# Side-chain substitutions in a minibinder against a bacterial thioredoxin

A tryptophan, set in a loop immediately before the chain's only cysteine, is the landmark of the site examined here. The target was a bacterial thioredoxin, and the binder a 65-residue miniprotein. All structures and outcomes below were predicted computationally and, although plausible, have not been verified by experiment.

Target sequence: MDDLTSEAFQAGARNPEAVALVVFYAAWCAPSRLQVPVIDRLAEEFRGRVFVGQVNVDTEEALAEEFGARTLPTTVLLAGGEVVEILAGYQQEEFLRSYLDQILQSVAESDPAAPPGSS

Starting binder: RNFINWKEYDENMVKEQKQLVKDLEEGRYSDGDFSPEELKELAKELKEQNKILEEIYKEREEEQQ

Predicted starting complex, target first:
């Protein structure tokens, strides 16, 4: 898959209607290179349900700094244009799949922003 | 934050990452276009990253005592 520009990131990953998974990586970082095939597979598996992309930190330095991508790879999960989680280091494919499934389920249940004390 | 159980995350991370390192070291990894030499280097680097993460987890547990 192609690297995201900052514009593509804003249109796709920050879309208020979307669930997104974006990996910040560098070609010189070996754990990053292990992560890319995993992200490619997840992109195909979740096509149409999750916006999946990758950002080369050498090309998009400002975007990488915005998310604190200092331990590469860094995986950012978003829903509704807001960050759900930032994960440092290599992440297992099955963990990411399970997390995406949980986020998608939560979105379908319309779970965000319950008032404090609604328990 | 309601989506991650950190205890479950730590346990899965340790087990699965150690297995991945073994697979890379023994050449049982077929994703992507990696030569056997690249797989050994990837295994070494991932093993080092895992040590750093385990130290972070230990410090987190000690602070919660």
């Amino acid at each position: 898959m192609d690297d995201l520009t900052s514009e593509a990131f804003q249109a796709g990953a920050r879309n208020p209607e979307a669930v997104a998974l974006v990996v910040f990586y560098a070609a010189w970082c070996a754990p990053s290179r292990l992560q890319v095939p995993v992200i490619d597979r997840l992109a195909e598996e979740f096509r149409g349900r999750v916006f999946v992309g990758q950002v080369n930190v050498d090309t998009e330095e400002a975007l990488a700094e915005e998310f604190g991508a200092r331990t590469l790879p860094t995986t950012v999960l978003l829903a509704g244009g807001e960050v759900v989680e930032i994960l440092a280091g290599y992440q297992q494919e099955e963990f990411l799949r399970s997390y995406l499934d949980q986020i998608l389920q939560s979105v379908a249940e319309s779970d965000p922003a319950a008032p404090p004390g609604s328990s | 934050r309601n989506f991650i159980n950190w205890k479950e995350y730590d346990e899965n991370m340790v087990k699965e990452q150690k297995q991945l390192v073994k697979d890379l070291e023994e050449g049982r990894y077929s994703d992507g276009d990696f030569s056997p030499e690249e797989l050994k280097e990837l295994a070494k680097e991932l093993k080092e990253q895992n040590k750093i993460l385990e130290e972070i987890y230990k410090e987190r547990e000690e602070e919660q005592q």

Each mutant was made from the best design so far, termed the incumbent, and compared with it. Substitutions always refer to the binder. The first incumbent was the starting design, which could not be placed on the target with confidence.

## L42E

Carrying L42E, the binder was predicted to bind less well than the incumbent, and the substitution was discarded. It replaced a hydrophobic side chain in the second helix with a charged one. Neither design had a reliable pose, so no particular contact could be blamed.

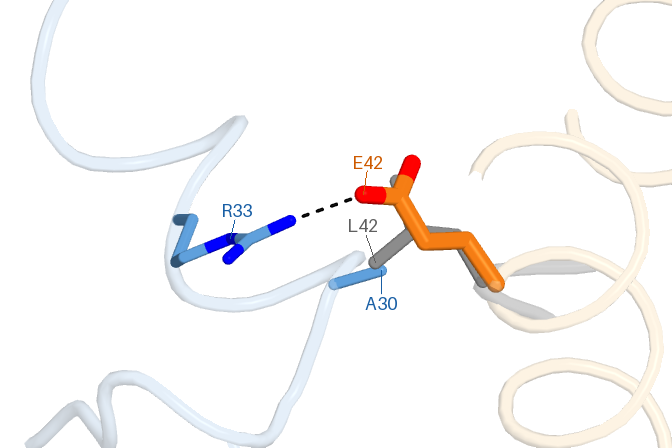
L42E near target A30 and R33, with the old binder laid onto the new pose, the old side chain gray, the new one orange and target residues blue. These views use one predicted model apiece and draw its polar contacts as dashes; the text follows the consensus of the predictions, so the two can differ.

## Q17H

The best guess from the modelling was that Q17H left binding about the same. Exchanging an amide for an imidazole ring in the first helix did not settle the binder's position, and the starting design remained the incumbent.

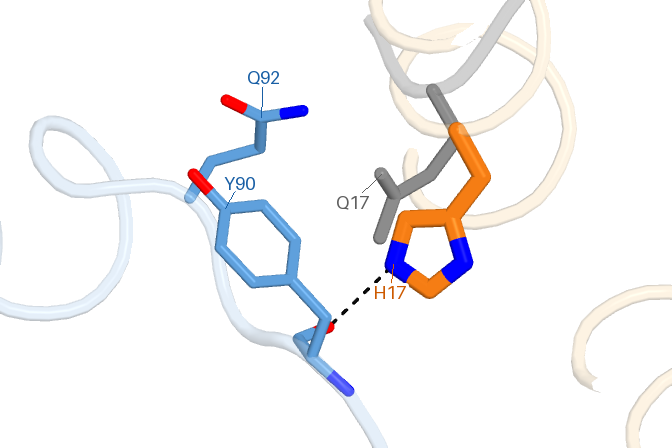
Q17H with target Y90 and Q92.

## L20I and Q64E

Once L20I and Q64E were in place, the binder was expected to hold the target more loosely, and both were dropped. The former branched a first-helix side chain closer to the backbone, while the latter added a charge near the end of the second helix. The pose stayed uncertain and offered no explanation.

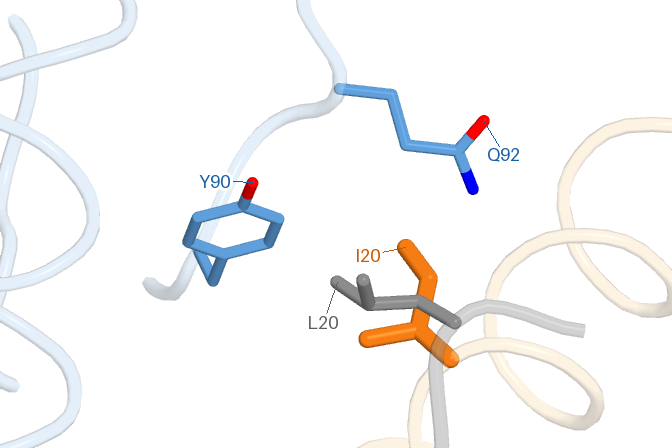
L20I with target Y90 and Q92.

## F3H and Y9M

For the mutant with F3H and Y9M, the computed outcome was looser binding, and it was set aside. It gave up large aromatic side chains in the N-terminal loop and the first helix. Hydrophobic surface may have been missed, but there was no dependable pose in which to check.

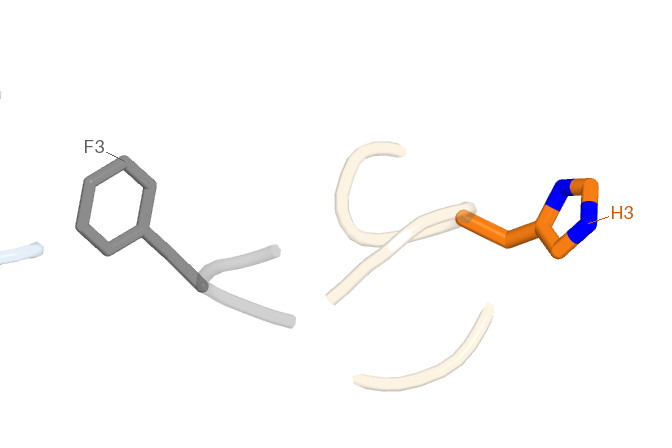
F3H, with the old binder laid onto the new pose and no target residue close enough to draw.

## I4L and Q17H

Carrying I4L and Q17H, the binder showed improved predicted binding and became the incumbent. A defined pose now emerged. In the N-terminal loop, L4 rested against target E85, F95 and Y99, while H17 lay against target Y90 and hydrogen-bonded to its backbone.

Since Q17H alone had made little difference, the leucine appeared decisive, at least alongside the histidine. Leucine branches farther from the backbone than isoleucine, which may have suited it to the target's aromatic rings.

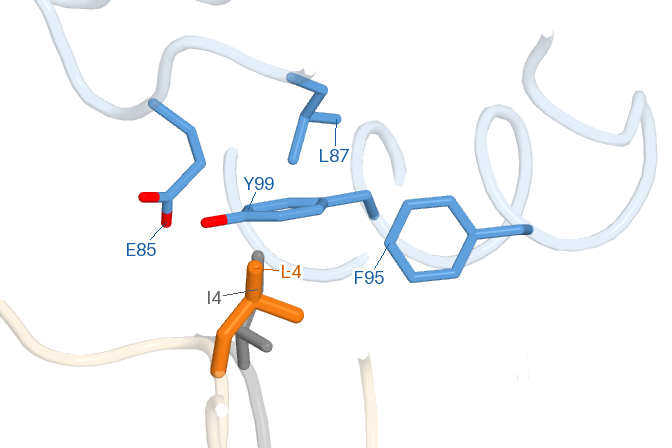
I4L with target E85, L87, F95 and Y99.

## R1Q

R1Q was expected to leave binding essentially unchanged and was not retained. The N-terminal arginine had made no lasting contact. Glutamine only grazed target V84 and E85, and binder L4 lost touch with target E85, suggesting that little depended on this edge of the interface.

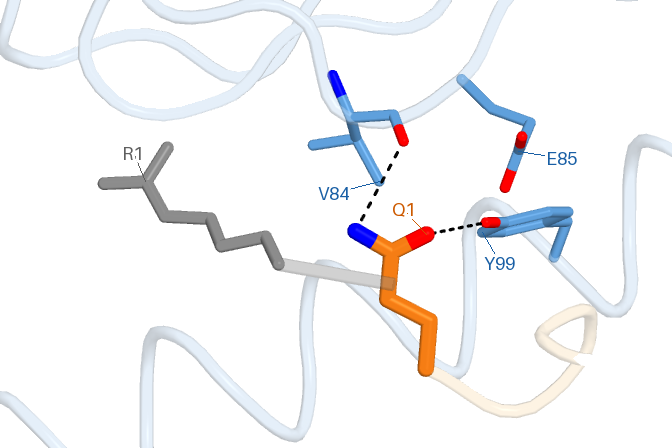
R1Q near target V84, E85 and Y99, with the old binder laid onto the new pose.

## E16G

With E16G introduced, the binder was modelled as binding more loosely, so the glutamate stayed. E16 had leaned from the first helix onto target Q92, whereas the mutant could not be positioned reliably. Glycine has no side chain to make that contact and also tends to destabilize helices, and either effect could have contributed.

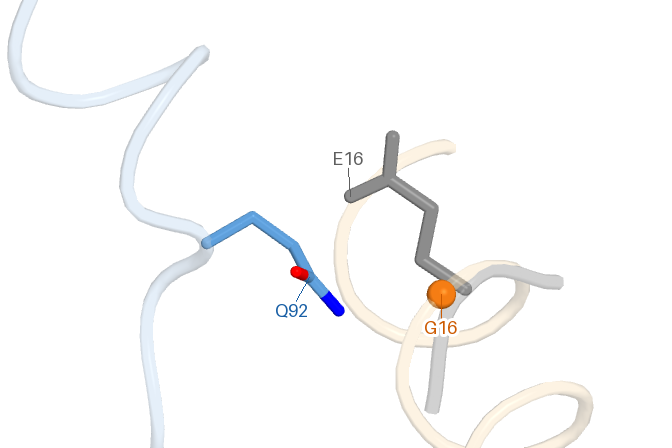
E16G beside target Q92, with the mutant laid onto the earlier design's pose.

## E41Q and L42A

The forecast for E41Q with L42A was tighter binding, and both second-helix substitutions were carried forward. Q41 brushed target A30, where the glutamate had made no stable contact, and A42 touched target A30 and L34 just as leucine had.

Elsewhere, binder H17 reached target G89, and binder Y29 gained hydrogen bonds to target Y90 and the backbone of target L34. Binder Q49 lost its contact with target T71 and its bond to the target Y90 backbone. A smaller, still nonpolar residue at 42 may have let the helix reseat, although the removal of charge at 41 could equally have mattered.

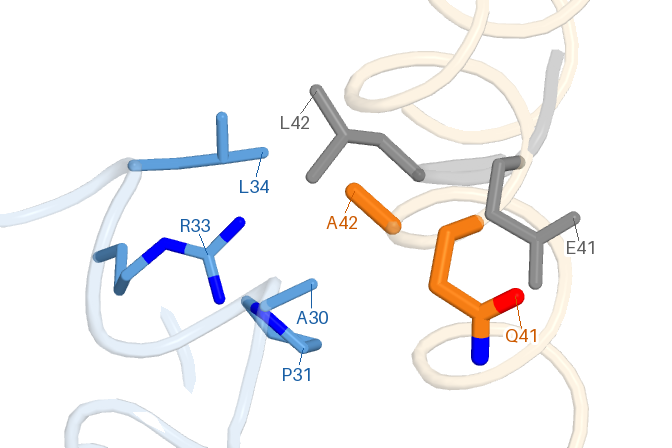
L42A and E41Q with target A30, P31, R33 and L34.

## L4E and E38L

Carrying L4E and E38L, the binder was severely impaired in predicted binding and was rejected. L4 had lain against target E85, F95 and Y99, and E38, in the second helix, had formed a salt bridge with target R33. No trustworthy pose survived. Putting a carboxylate beside aromatic rings and another acid was probably costly, as was depriving the arginine of its partner, but the effects could not be separated.

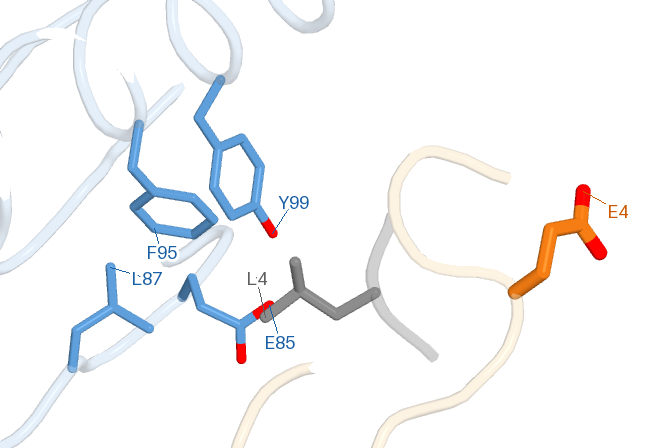
L4E near target E85, L87, F95 and Y99, with the mutant laid onto the earlier design's pose.

## L4V and Y9W

The modelling suggested that L4V and Y9W together weakened binding, and neither was kept. The shorter valine retained target Y99 but no longer reached E85 or F95. Tryptophan lay against target L87, Q91 and F95, yet lacked the tyrosine's hydrogen bond to Q91.

Binder Q49 regained target T71, while binder Y29 lost its bond to target Y90 and binder F34 left target P37. Either substitution might have accounted for the decline.

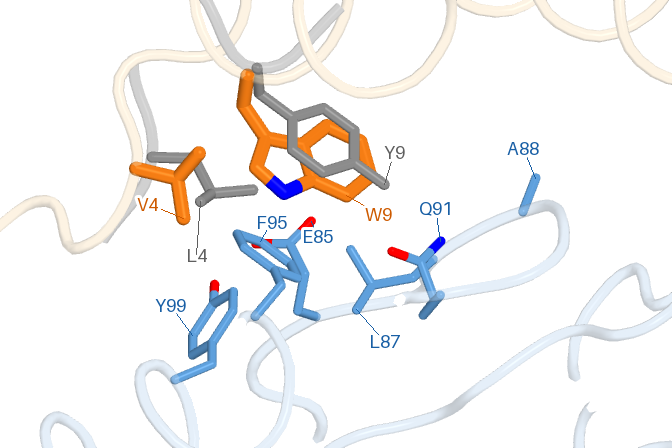
Y9W and L4V with target E85, L87, A88, Q91, F95 and Y99.

## Y57E

Once Y57E was present, the binder was predicted to grip more loosely, and the incumbent stood. This second-helix tyrosine had only skimmed target A88, and glutamate made no persistent contact.

The pose shifted, however. Binder D33, F34 and A42 gained contacts with target R33, A30 and P31, respectively, while binder F3 came away from target V84, Y99 and S106. The tyrosine may therefore have helped to orient the whole binder.

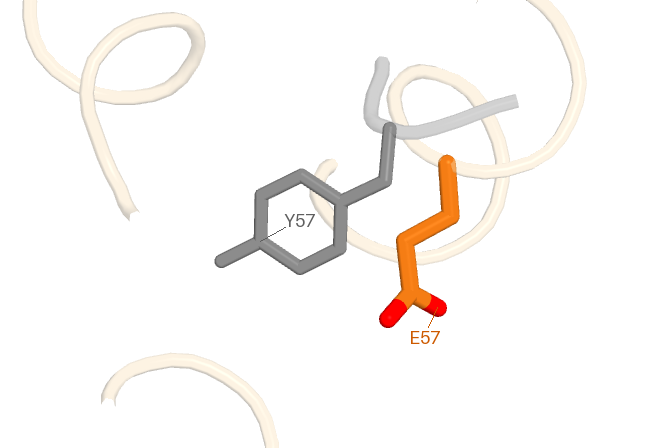
Y57E, with the old binder laid onto the new pose and no target residue near enough to show.

## D10L

For D10L, the computed outcome was much tighter binding, and the mutant became the incumbent. Neither aspartate nor leucine at this first-helix position made a sustained contact with the target.

The changes lay elsewhere. Binder Y57 hydrogen-bonded to the backbone of target A88, and binder R60 formed a salt bridge with target E85 and a hydrogen bond to the backbone of target I86. Binder L4, Y9 and M13 lost nonbonded contacts with target E85, L87 and Q91, respectively. Leucine favors helices more than aspartate does, and may have steadied the fold so that the second helix met the target's strand more closely.

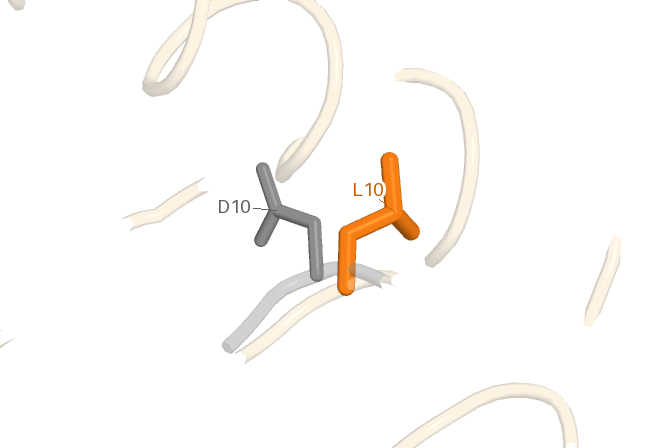
D10L, with no target residue close enough to draw.

## E16Y and Y29L

Carrying E16Y and Y29L, the binder fell far below the incumbent in predicted binding and was discarded. Y16 kept target Q92 and added Y90, L29 touched target L34 from the binder's central loop as tyrosine had, and binder Q41 settled against target A30. The contacts thus did not explain the loss.

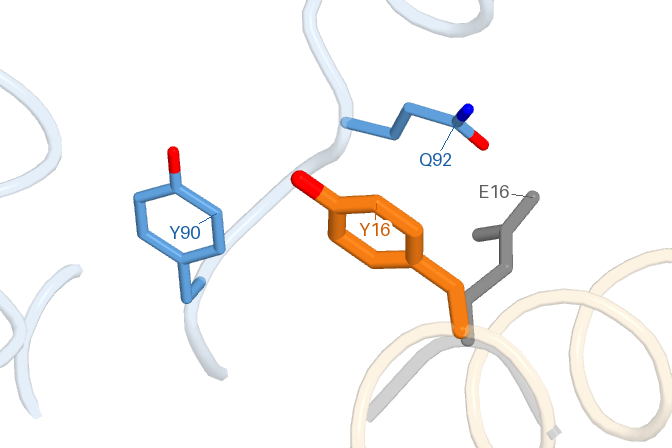
E16Y with target Y90 and Q92.

## E16G in the D10L background

E16G, made on the current incumbent, was expected to weaken binding greatly and was again rejected. The glutamate had still been touching target Q92, and the pose once more became uncertain without it. The gain from D10L evidently did not compensate for a glycine in this helix.

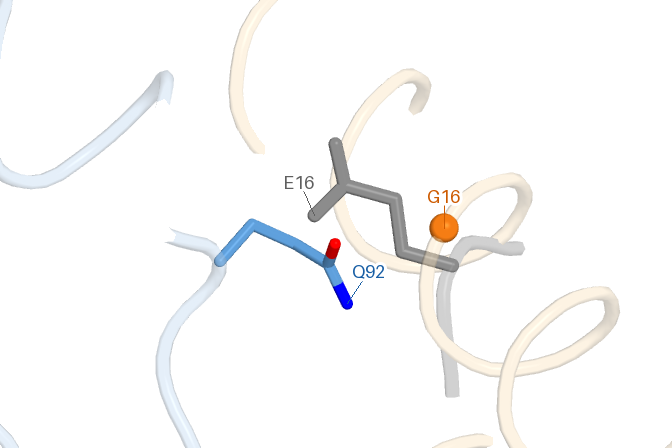
E16G and target Q92.

## Y9H and E16Y

With Y9H and E16Y installed, the binder was modelled as binding far more loosely, and neither was retained. Histidine preserved the tyrosine's hydrogen bond to target Q91 and its contact with F95, while Y16 again spanned target Y90 and Q92.

Binder I56 gained target T71 and A88, and binder Y57 also settled against A88, but binder R60 lost its salt bridge to target E85. E16Y had now appeared in two poor mutants, which cast suspicion on it without isolating its effect.

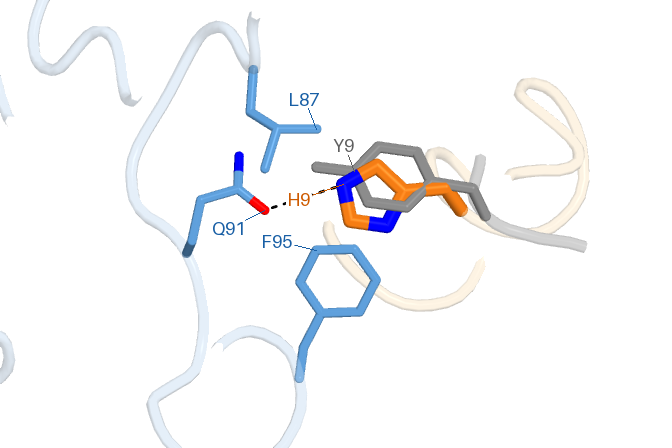
Y9H with target L87, Q91 and F95.

## F34L

The forecast for F34L was a large loss of affinity, so phenylalanine stayed. From the central loop, its ring had covered target R33, L34 and P37, whereas leucine missed P37.

Farther away, binder W6 left target L87, and binder R60 lost its bonds to target E85 and I86, although binder Y9 gained contact with target Q91. The broad ring probably braced the binder against this target helix in a way that leucine could not.

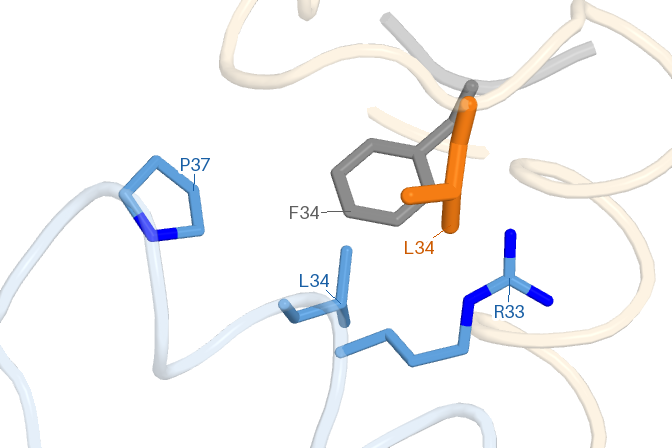
F34L with target R33, L34 and P37.

## Q41W and Q49A

Carrying Q41W and Q49A in its second helix, the binder was predicted to be greatly impaired, and the pair was dropped. Q41 had lightly touched target A30, while Q49 had lain against target T71 and hydrogen-bonded to the backbone of target L72. The mutant had no reliable placement. Alanine cannot form that side-chain bond, and tryptophan may have crowded the interface, but their shares were unresolved.

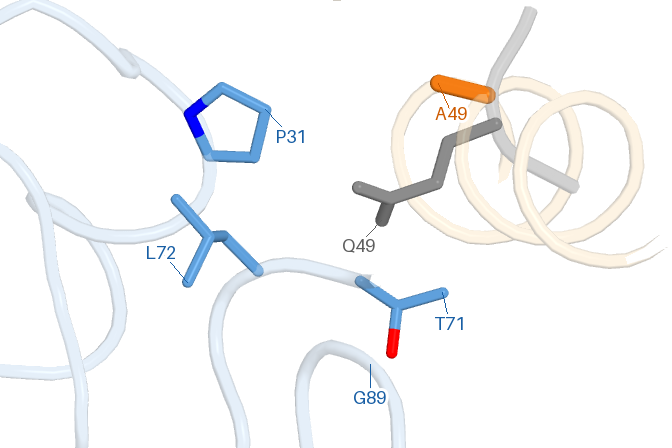
Q49A with target P31, T71, L72 and G89.

## Y9I

The modelling indicated that Y9I sharply weakened binding, and it was rejected. Isoleucine still touched target F95 but could not hydrogen-bond to Q91. Because the tryptophan and histidine mutants had also fared poorly, albeit with other substitutions, this position seemed to suit tyrosine's particular combination of ring, reach and polar tip.

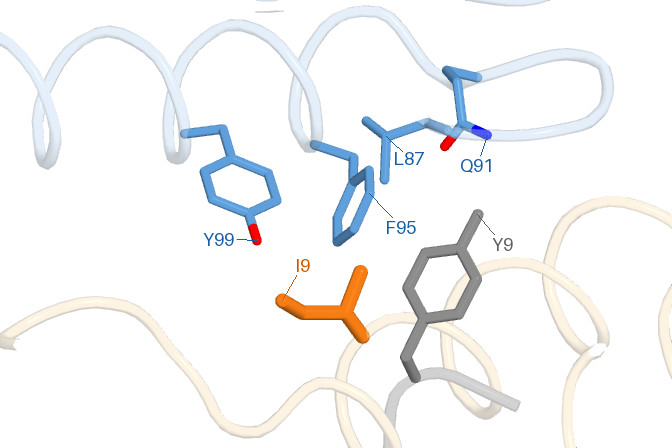
Y9I with target L87, Q91, F95 and Y99.

## N50L

Once N50L was introduced, the binder was expected to hold the target more tightly, and the substitution was kept. Neither side chain at this second-helix position made a stable contact with the target. The neighboring Q49, however, gained target P31 and a hydrogen bond to the backbone of target Y90, while binder A42 lost target A30. Leucine may have stabilized the helix and thereby positioned the glutamine better.

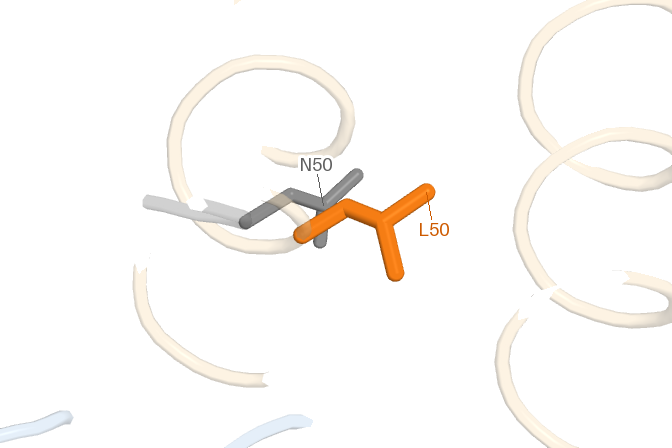
N50L, with no target residue near enough to show.

## The resulting design

The best design overall carried I4L, D10L, Q17H, E41Q, L42A and N50L. It had a confidently modelled interface and far better predicted binding than the starting design.

Final binder: RNFLNWKEYLENMVKEHKQLVKDLEEGRYSDGDFSPEELKQAAKELKEQLKILEEIYKEREEEQQ

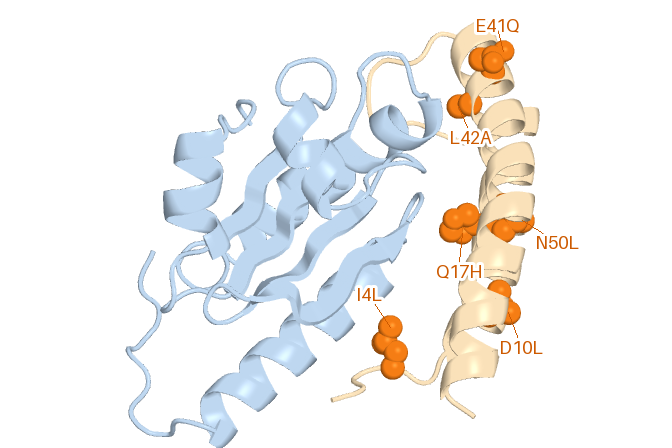
The whole final complex, with the target pale blue, the binder pale orange and side chains that differ from the start as orange spheres.

## What the target wants from a binder

The predictions favored hydrophobic side chains on the patch around target F95 and Y99. Binder F3 spread across target V84, Y99, Q102, I103 and S106, L4 met F95 and Y99, and W6 covered E85 and L87. Tyrosine was preferred at binder position 9, where it both touched target F95 and bonded to Q91. On the helix containing target L34, they favored phenylalanine at binder position 34, accompanied by L24, Y29 and a small A42.

Between these patches, the favored design paired polar side chains with the target's backbone: H17 with target Y90, E45 with A30, Q49 with L72 and Y90, Y57 with A88, and R60 with I86. Binder L20, L46 and L53 covered the target loop from A88 to Y90, and binder E16 rested on target Q92. Binder D31, E38 and R60 supplied opposite charges to target R41, R33 and E85, respectively. Several of these positions were never varied alone, so their roles remained inferred.

The predictions disfavored glycine at binder position 16, leucine at 34, isoleucine at 9 and glutamate at 42 or 57. Less certainly, they argued against charged or β-branched residues at 4, tyrosine at 16 and removal of the polar side chains at 38 and 49. They also favored leucine at 10 and 50, where it made no lasting contact with the target and probably served by holding the binding residues in place.